# Shaping a minibinder for a Streptomyces sugar transporter

The target is a PTS sugar transporter from Streptomyces, possibly a single domain of it. Its binding site combines a strand, the following loop and a nearby helix.

Target sequence: MPDPEENAPDIDGIIKGLGGPENVQDSSTHNHDLLVVVRDVSLVDEGALKAAGAAKVSRHSETSSFKIAIGPDVDAVVWAIES

The starting minibinder, 94 residues long: SVYRRFRDAGLLIDVRIFRRGNGFTVRMRVRIGDTSYFLNVFLRYKASAFEIASRRFLRRKRRYFSERQLRVLERVLDEALRDLKRLIREALRQ

The binder's fourth strand and the preceding loop form backbone hydrogen bonds with target T29 and N31, while its side chains meet D75, V78, W79 and E82 on the target helix. All structures and outcomes here are computer predictions of binding, not measurements. Each step modifies the working design, the best one so far.

## 1. What do R27→Y, D34→N and T35→R do together?

In the binder, third-strand R27 rests against target W79, loop residue D34 pairs backbones with target N31, and fourth-strand T35 hydrogen-bonds to target H30. The predicted effect is strongly negative. The model cannot place the binder reliably, and any of the three substitutions could be responsible.

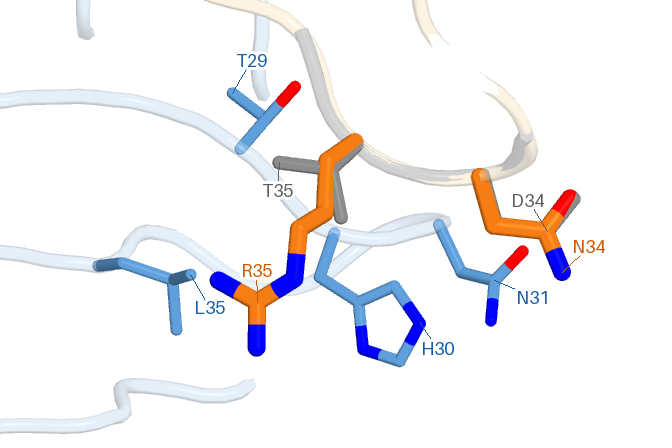
D34→N and T35→R near target H30 and N31, with old side chains gray, new ones orange and target residues blue. Throughout, dashed lines are the polar contacts of just the one model drawn; the text goes by what most predictions agree on, which may be fewer bonds.

## 2. How do M28→W and F38→W fare?

Binder M28, on the third strand, only grazes target W79, whereas fourth-strand F38 nestles among target S28, T29, D75, V78 and W79. By the model, this variant is far less likely to bind. No dependable complex emerges, perhaps because tryptophan is too bulky at one or both positions.

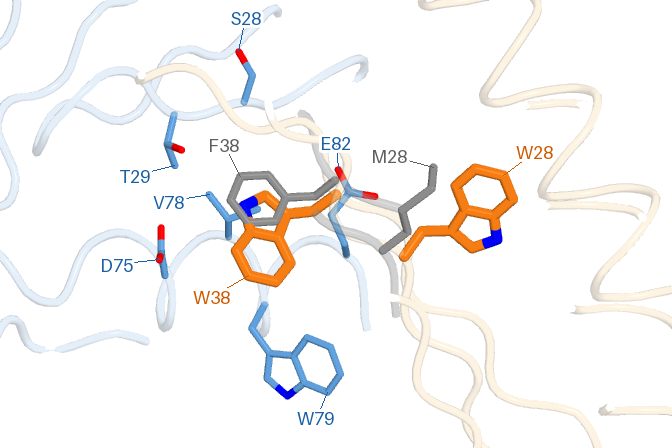
F38→W and M28→W beside target T29, V78 and W79.

## 3. What follows from D34→L, L43→A and S54→A?

Binder D34 contacts target N31, while L43 in the fourth strand and S54 in the first helix have no lasting target partner. The modelled interface improves, and all three substitutions enter the working design. L34 keeps the same contact and backbone bond, and neither alanine engages the target, so the contacts leave the gain unexplained.

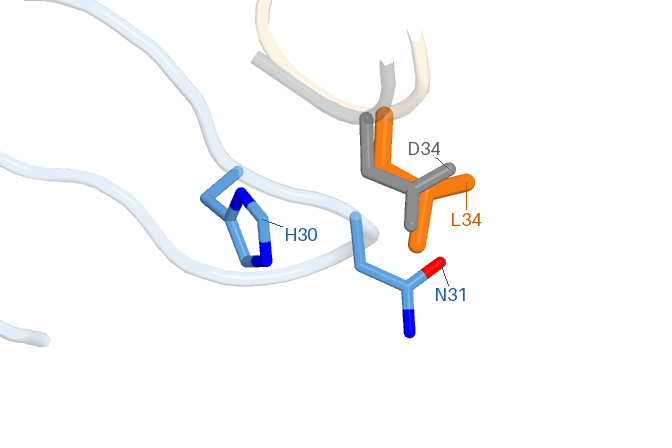
D34→L beside target H30 and N31.

## 4. What happens with M28→I, S36→M and Y37→K?

Binder M28 brushes target W79. On the fourth strand, S36 shares a backbone hydrogen bond with target T29, and Y37 leans on target S28. The combination is computed to be highly unfavorable. The binder's placement becomes uncertain, possibly because replacing two neighbors disturbs the strand pairing.

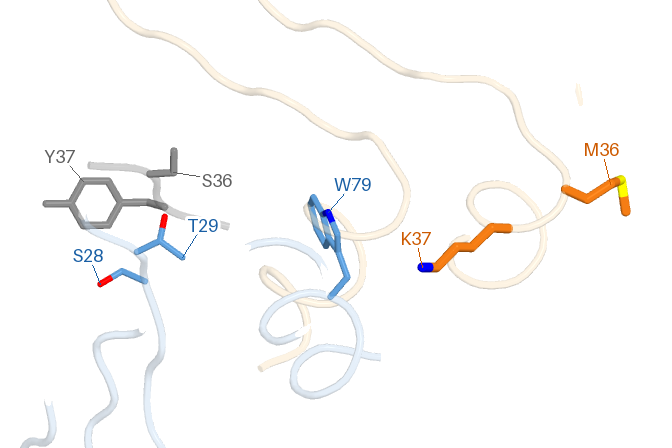
S36→M and Y37→K near target S28 and T29, with the variant overlaid on the earlier design's pose.

## 5. Where do R27→Y and N40→V lead?

Both original residues touch target W79, and fourth-strand N40 also contacts target E82 and hydrogen-bonds to its backbone. The pair is predicted to be severely damaging, leaving no trustworthy arrangement. Valine has no polar side chain for hydrogen bonding, although losing the arginine might be enough.

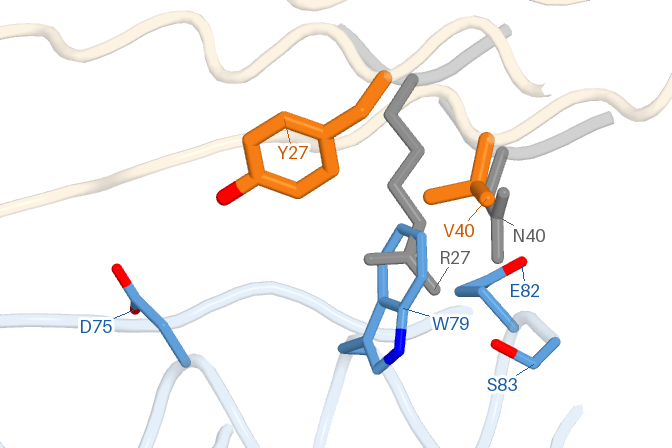
N40→V and R27→Y near target W79 and E82.

## 6. What does R27→D do alone?

Binder R27 lies against the indole ring of target W79. Reversing its charge has a strongly negative predicted effect, and the model finds no convincing fit. Arginine's long, positive side chain probably suits both that aromatic ring and the acidic target helix, which would repel a short, negative aspartate.

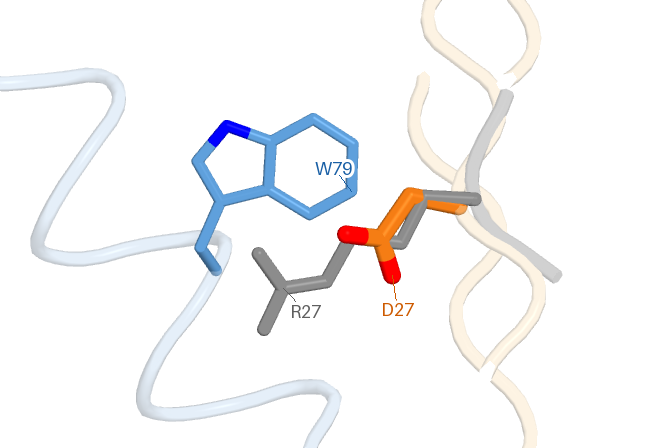
R27→D beside target W79.

## 7. How does the design respond to R27→I and T35→V?

Branched hydrophobic residues replace the binder's partners for target W79 and H30. The variant is much less likely to bind, by the model, and has no reliable orientation. Isoleucine lacks arginine's charge and reach, and valine lacks threonine's hydroxyl, so either loss may matter.

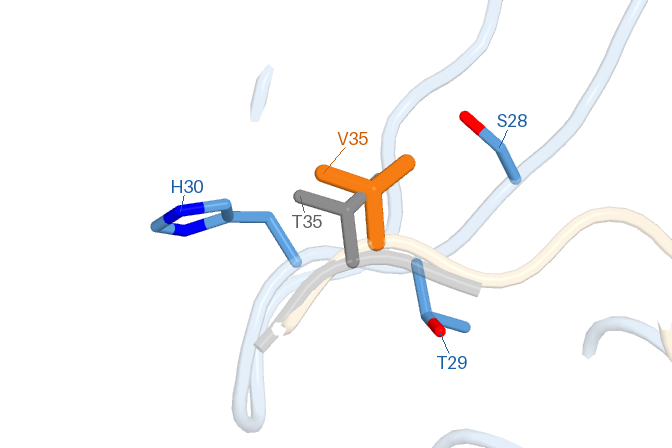
T35→V near target T29 and H30.

## 8. What comes of T35→Y and F38→Y?

Binder T35 hydrogen-bonds to target H30, and F38 sits between the target's strand and helix. The pair is predicted to be advantageous, and both tyrosines are carried forward.

Y35 now lies against target H30 and L35. Y38 retains most of the ring's contacts and adds hydrogen bonds to target T29 and D75, plausibly bridging strand and helix through its hydroxyl. Elsewhere, binder L34 reaches target H30, while first-helix K61 and Y64 hydrogen-bond to the target's S27 backbone and D26, respectively. This step cannot divide the credit between the tyrosines.

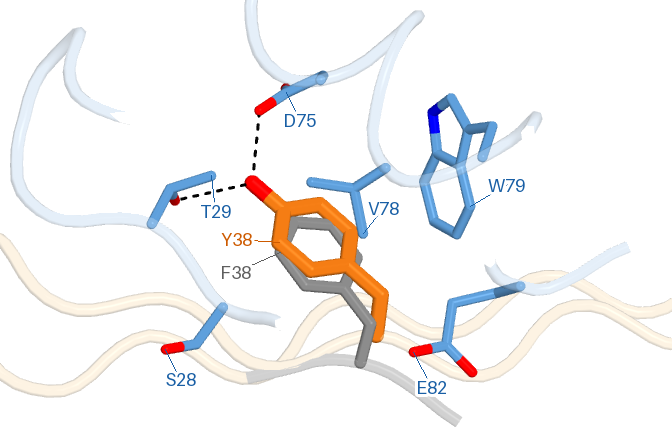
F38→Y among target T29, D75, V78 and W79.

## 9. What is the effect of L34→S and Y38→L?

Binder L34 touches target H30 and N31, while Y38 links target T29 and D75. The modelled interface deteriorates sharply, and the binder can no longer be positioned with confidence. Losing the tyrosine's ring and hydroxyl is a plausible cause, though serine may contribute.

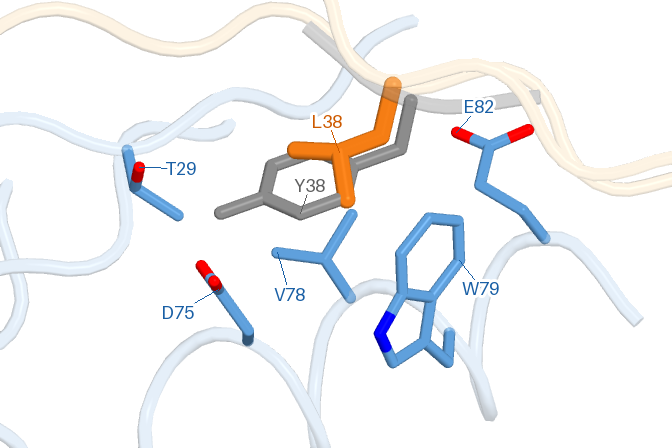
Y38→L near target T29, D75 and W79.

## 10. How do R27→W, Y37→Q and Y38→M play out?

Binder R27 meets target W79, Y37 meets target S28, and Y38 spans the target's strand and helix. The trio is computed to be very unfavorable. No credible complex remains to inspect, but methionine could not reproduce tyrosine's hydroxyl bonds, one of several possible reasons.

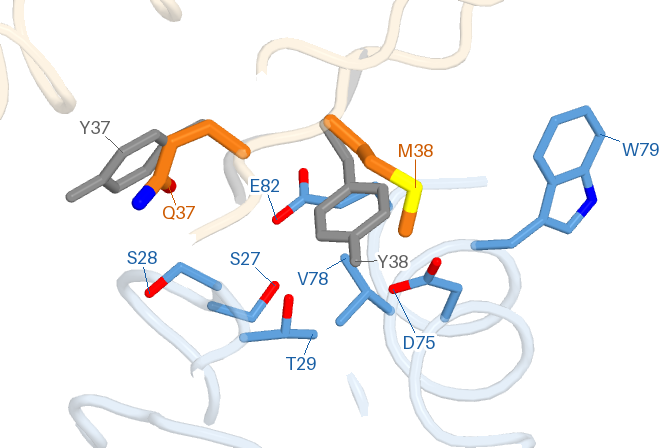
Y38→M and Y37→Q near target S28, T29 and D75.

## 11. What about M28→E with Y35→R?

Binder M28 skims target W79, and Y35 covers target H30 and L35. The predicted effect is negative and large. E28 and R35 keep those same partners, although binder Y64 loses its hydrogen bond to target D26. The contacts explain little. Glutamate may unsettle the binder's own fold, or arginine may fit less snugly than a ring.

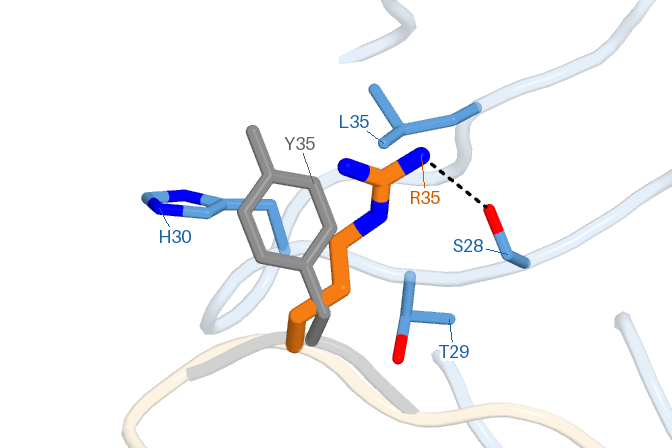
Y35→R beside target H30 and L35.

## 12. Does L34→K make a difference?

In the binder's loop, L34 touches target H30 and N31 and pairs backbones with the latter. Lysine is predicted to be tolerated, with essentially no change, so the working design keeps leucine. K34 preserves these contacts, suggesting that the backbone matters more here than a hydrophobic tip.

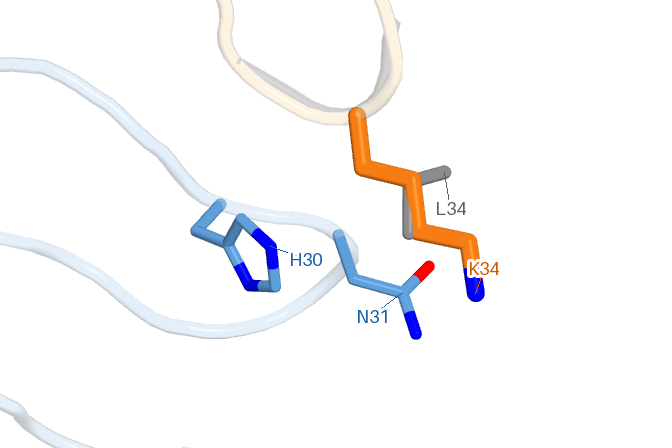
L34→K beside target H30 and N31.

## 13. What do R27→M and Y38→W bring?

Both original residues contact target W79, and Y38 also hydrogen-bonds to target T29 and D75. By the model, binding becomes far less likely, with no well-defined docking. Methionine drops the positive charge, while tryptophan adds bulk and lacks the hydroxyl. Either could account for the result.

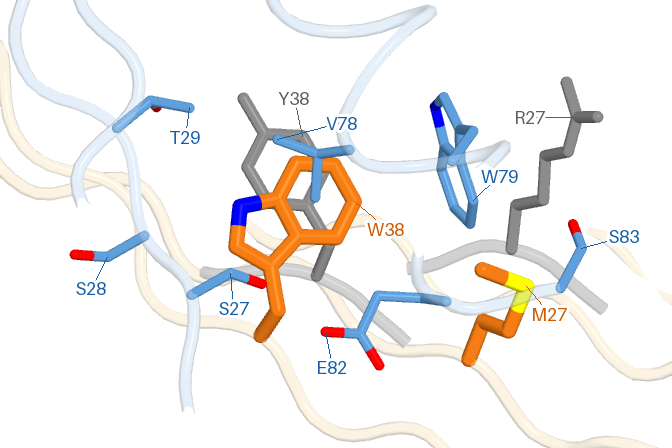
Y38→W and R27→M near target T29, V78 and W79.

## 14. How does Y38→L fare by itself?

Binder Y38 presses against target V78 and W79 while bonding to target T29 and D75. This single substitution is predicted to be highly damaging. Leucine still touches target D75, V78 and W79, but the hydrogen bonds and the contact with target T29 vanish. Hydrophobic contact with the helix alone appears insufficient.

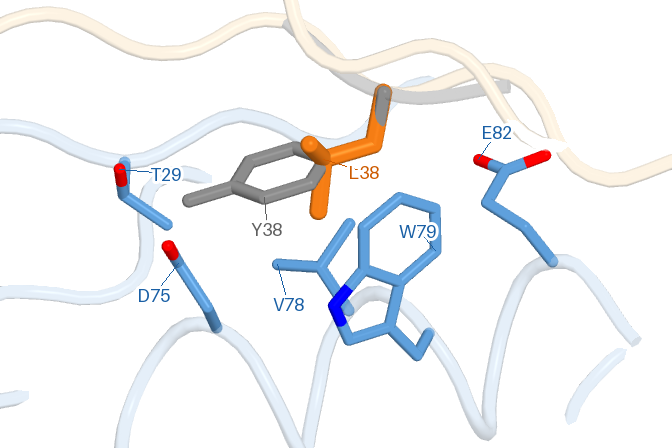
Y38→L among target T29, D75, V78 and W79.

## 15. What results from R27→V and Y35→N?

Binder R27 flanks target W79, and Y35 rests on target H30 and L35. The outcome is computed to be strongly unfavorable, and the complex's geometry is left uncertain. Both replacements are shorter and may fail to reach their partners.

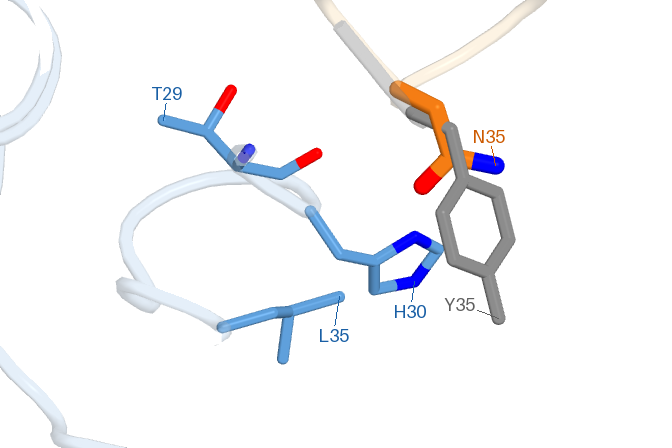
Y35→N near target H30 and L35.

## 16. What changes with Y37→S and Y64→H?

Binder Y37 contacts target S28, and Y64 hydrogen-bonds to target D26. The modelled interface deteriorates, though less drastically than in the other setbacks. Neither new residue maintains a target contact, which suggests that one or both tyrosines provide useful support.

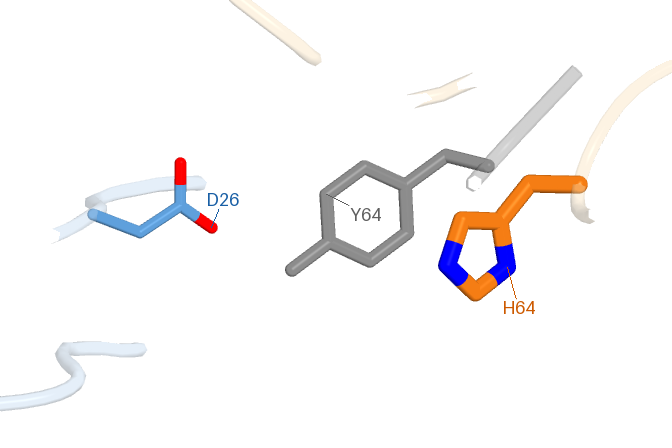
Y64→H near target D26.

## 17. How does L39→I affect the design?

Binder L39, on the fourth strand, makes only glancing contact with target W79. The predicted effect is positive, and isoleucine joins the working design.

I39 itself merely brushes target W79 and E82. However, binder R29 now nestles against target D75 and binder N40 bonds to the backbone of target E82, while the K61 and Y64 hydrogen bonds from step 8 disappear. Isoleucine favors strands, so it may settle the binder's sheet toward the target helix.

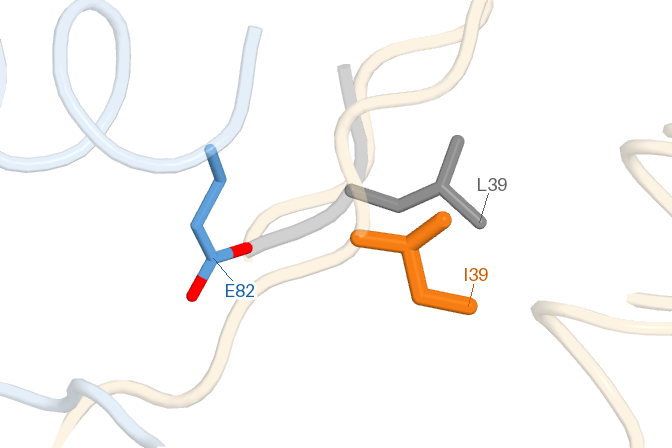
L39→I near target E82.

## What this target wants from a binder

The best design overall carries D34→L, T35→Y, F38→Y, L39→I, L43→A and S54→A. By the model, it is far more likely to bind than the starting design, and its interface is predicted with confidence.

Final sequence: SVYRRFRDAGLLIDVRIFRRGNGFTVRMRVRIGLYSYYINVFARYKASAFEIAARRFLRRKRRYFSERQLRVLERVLDEALRDLKRLIREALRQ

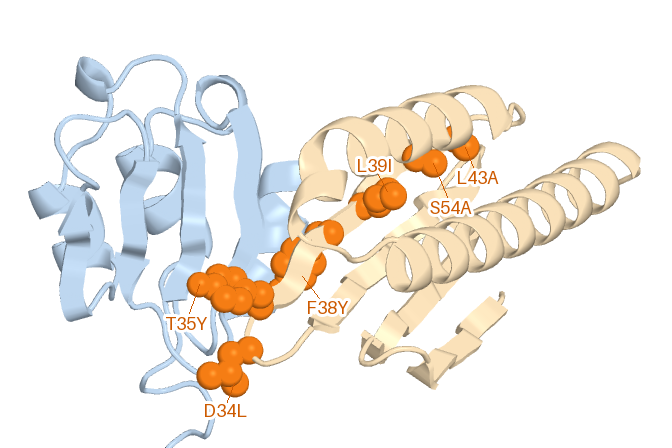
The whole final complex, with the target pale blue, the binder pale orange and side chains that differ from the start as orange spheres.

The predictions favor a binder that pairs backbones with target T29 and N31, through positions 36 and 34, while gripping the target helix. Tyrosine suits binder position 38, offering a ring to target V78 and W79 and a hydroxyl to target T29 and D75. Arginine is preferred at 27, beside target W79. Every variant replacing it fares far worse, although only aspartate is tested alone. Binder R29 and K61 form salt bridges with target D75 and D26, but neither is varied.

Isoleucine is favored over leucine at binder position 39, while 34 accepts leucine or lysine. Evidence from combined substitutions also supports keeping binder Y35 against target H30 and L35, Y37 against target S28, and polar N40 near target E82. The predictions argue most directly against aspartate at 27 and leucine at 38, and more tentatively against other replacements for Y38 or changes to binder M28.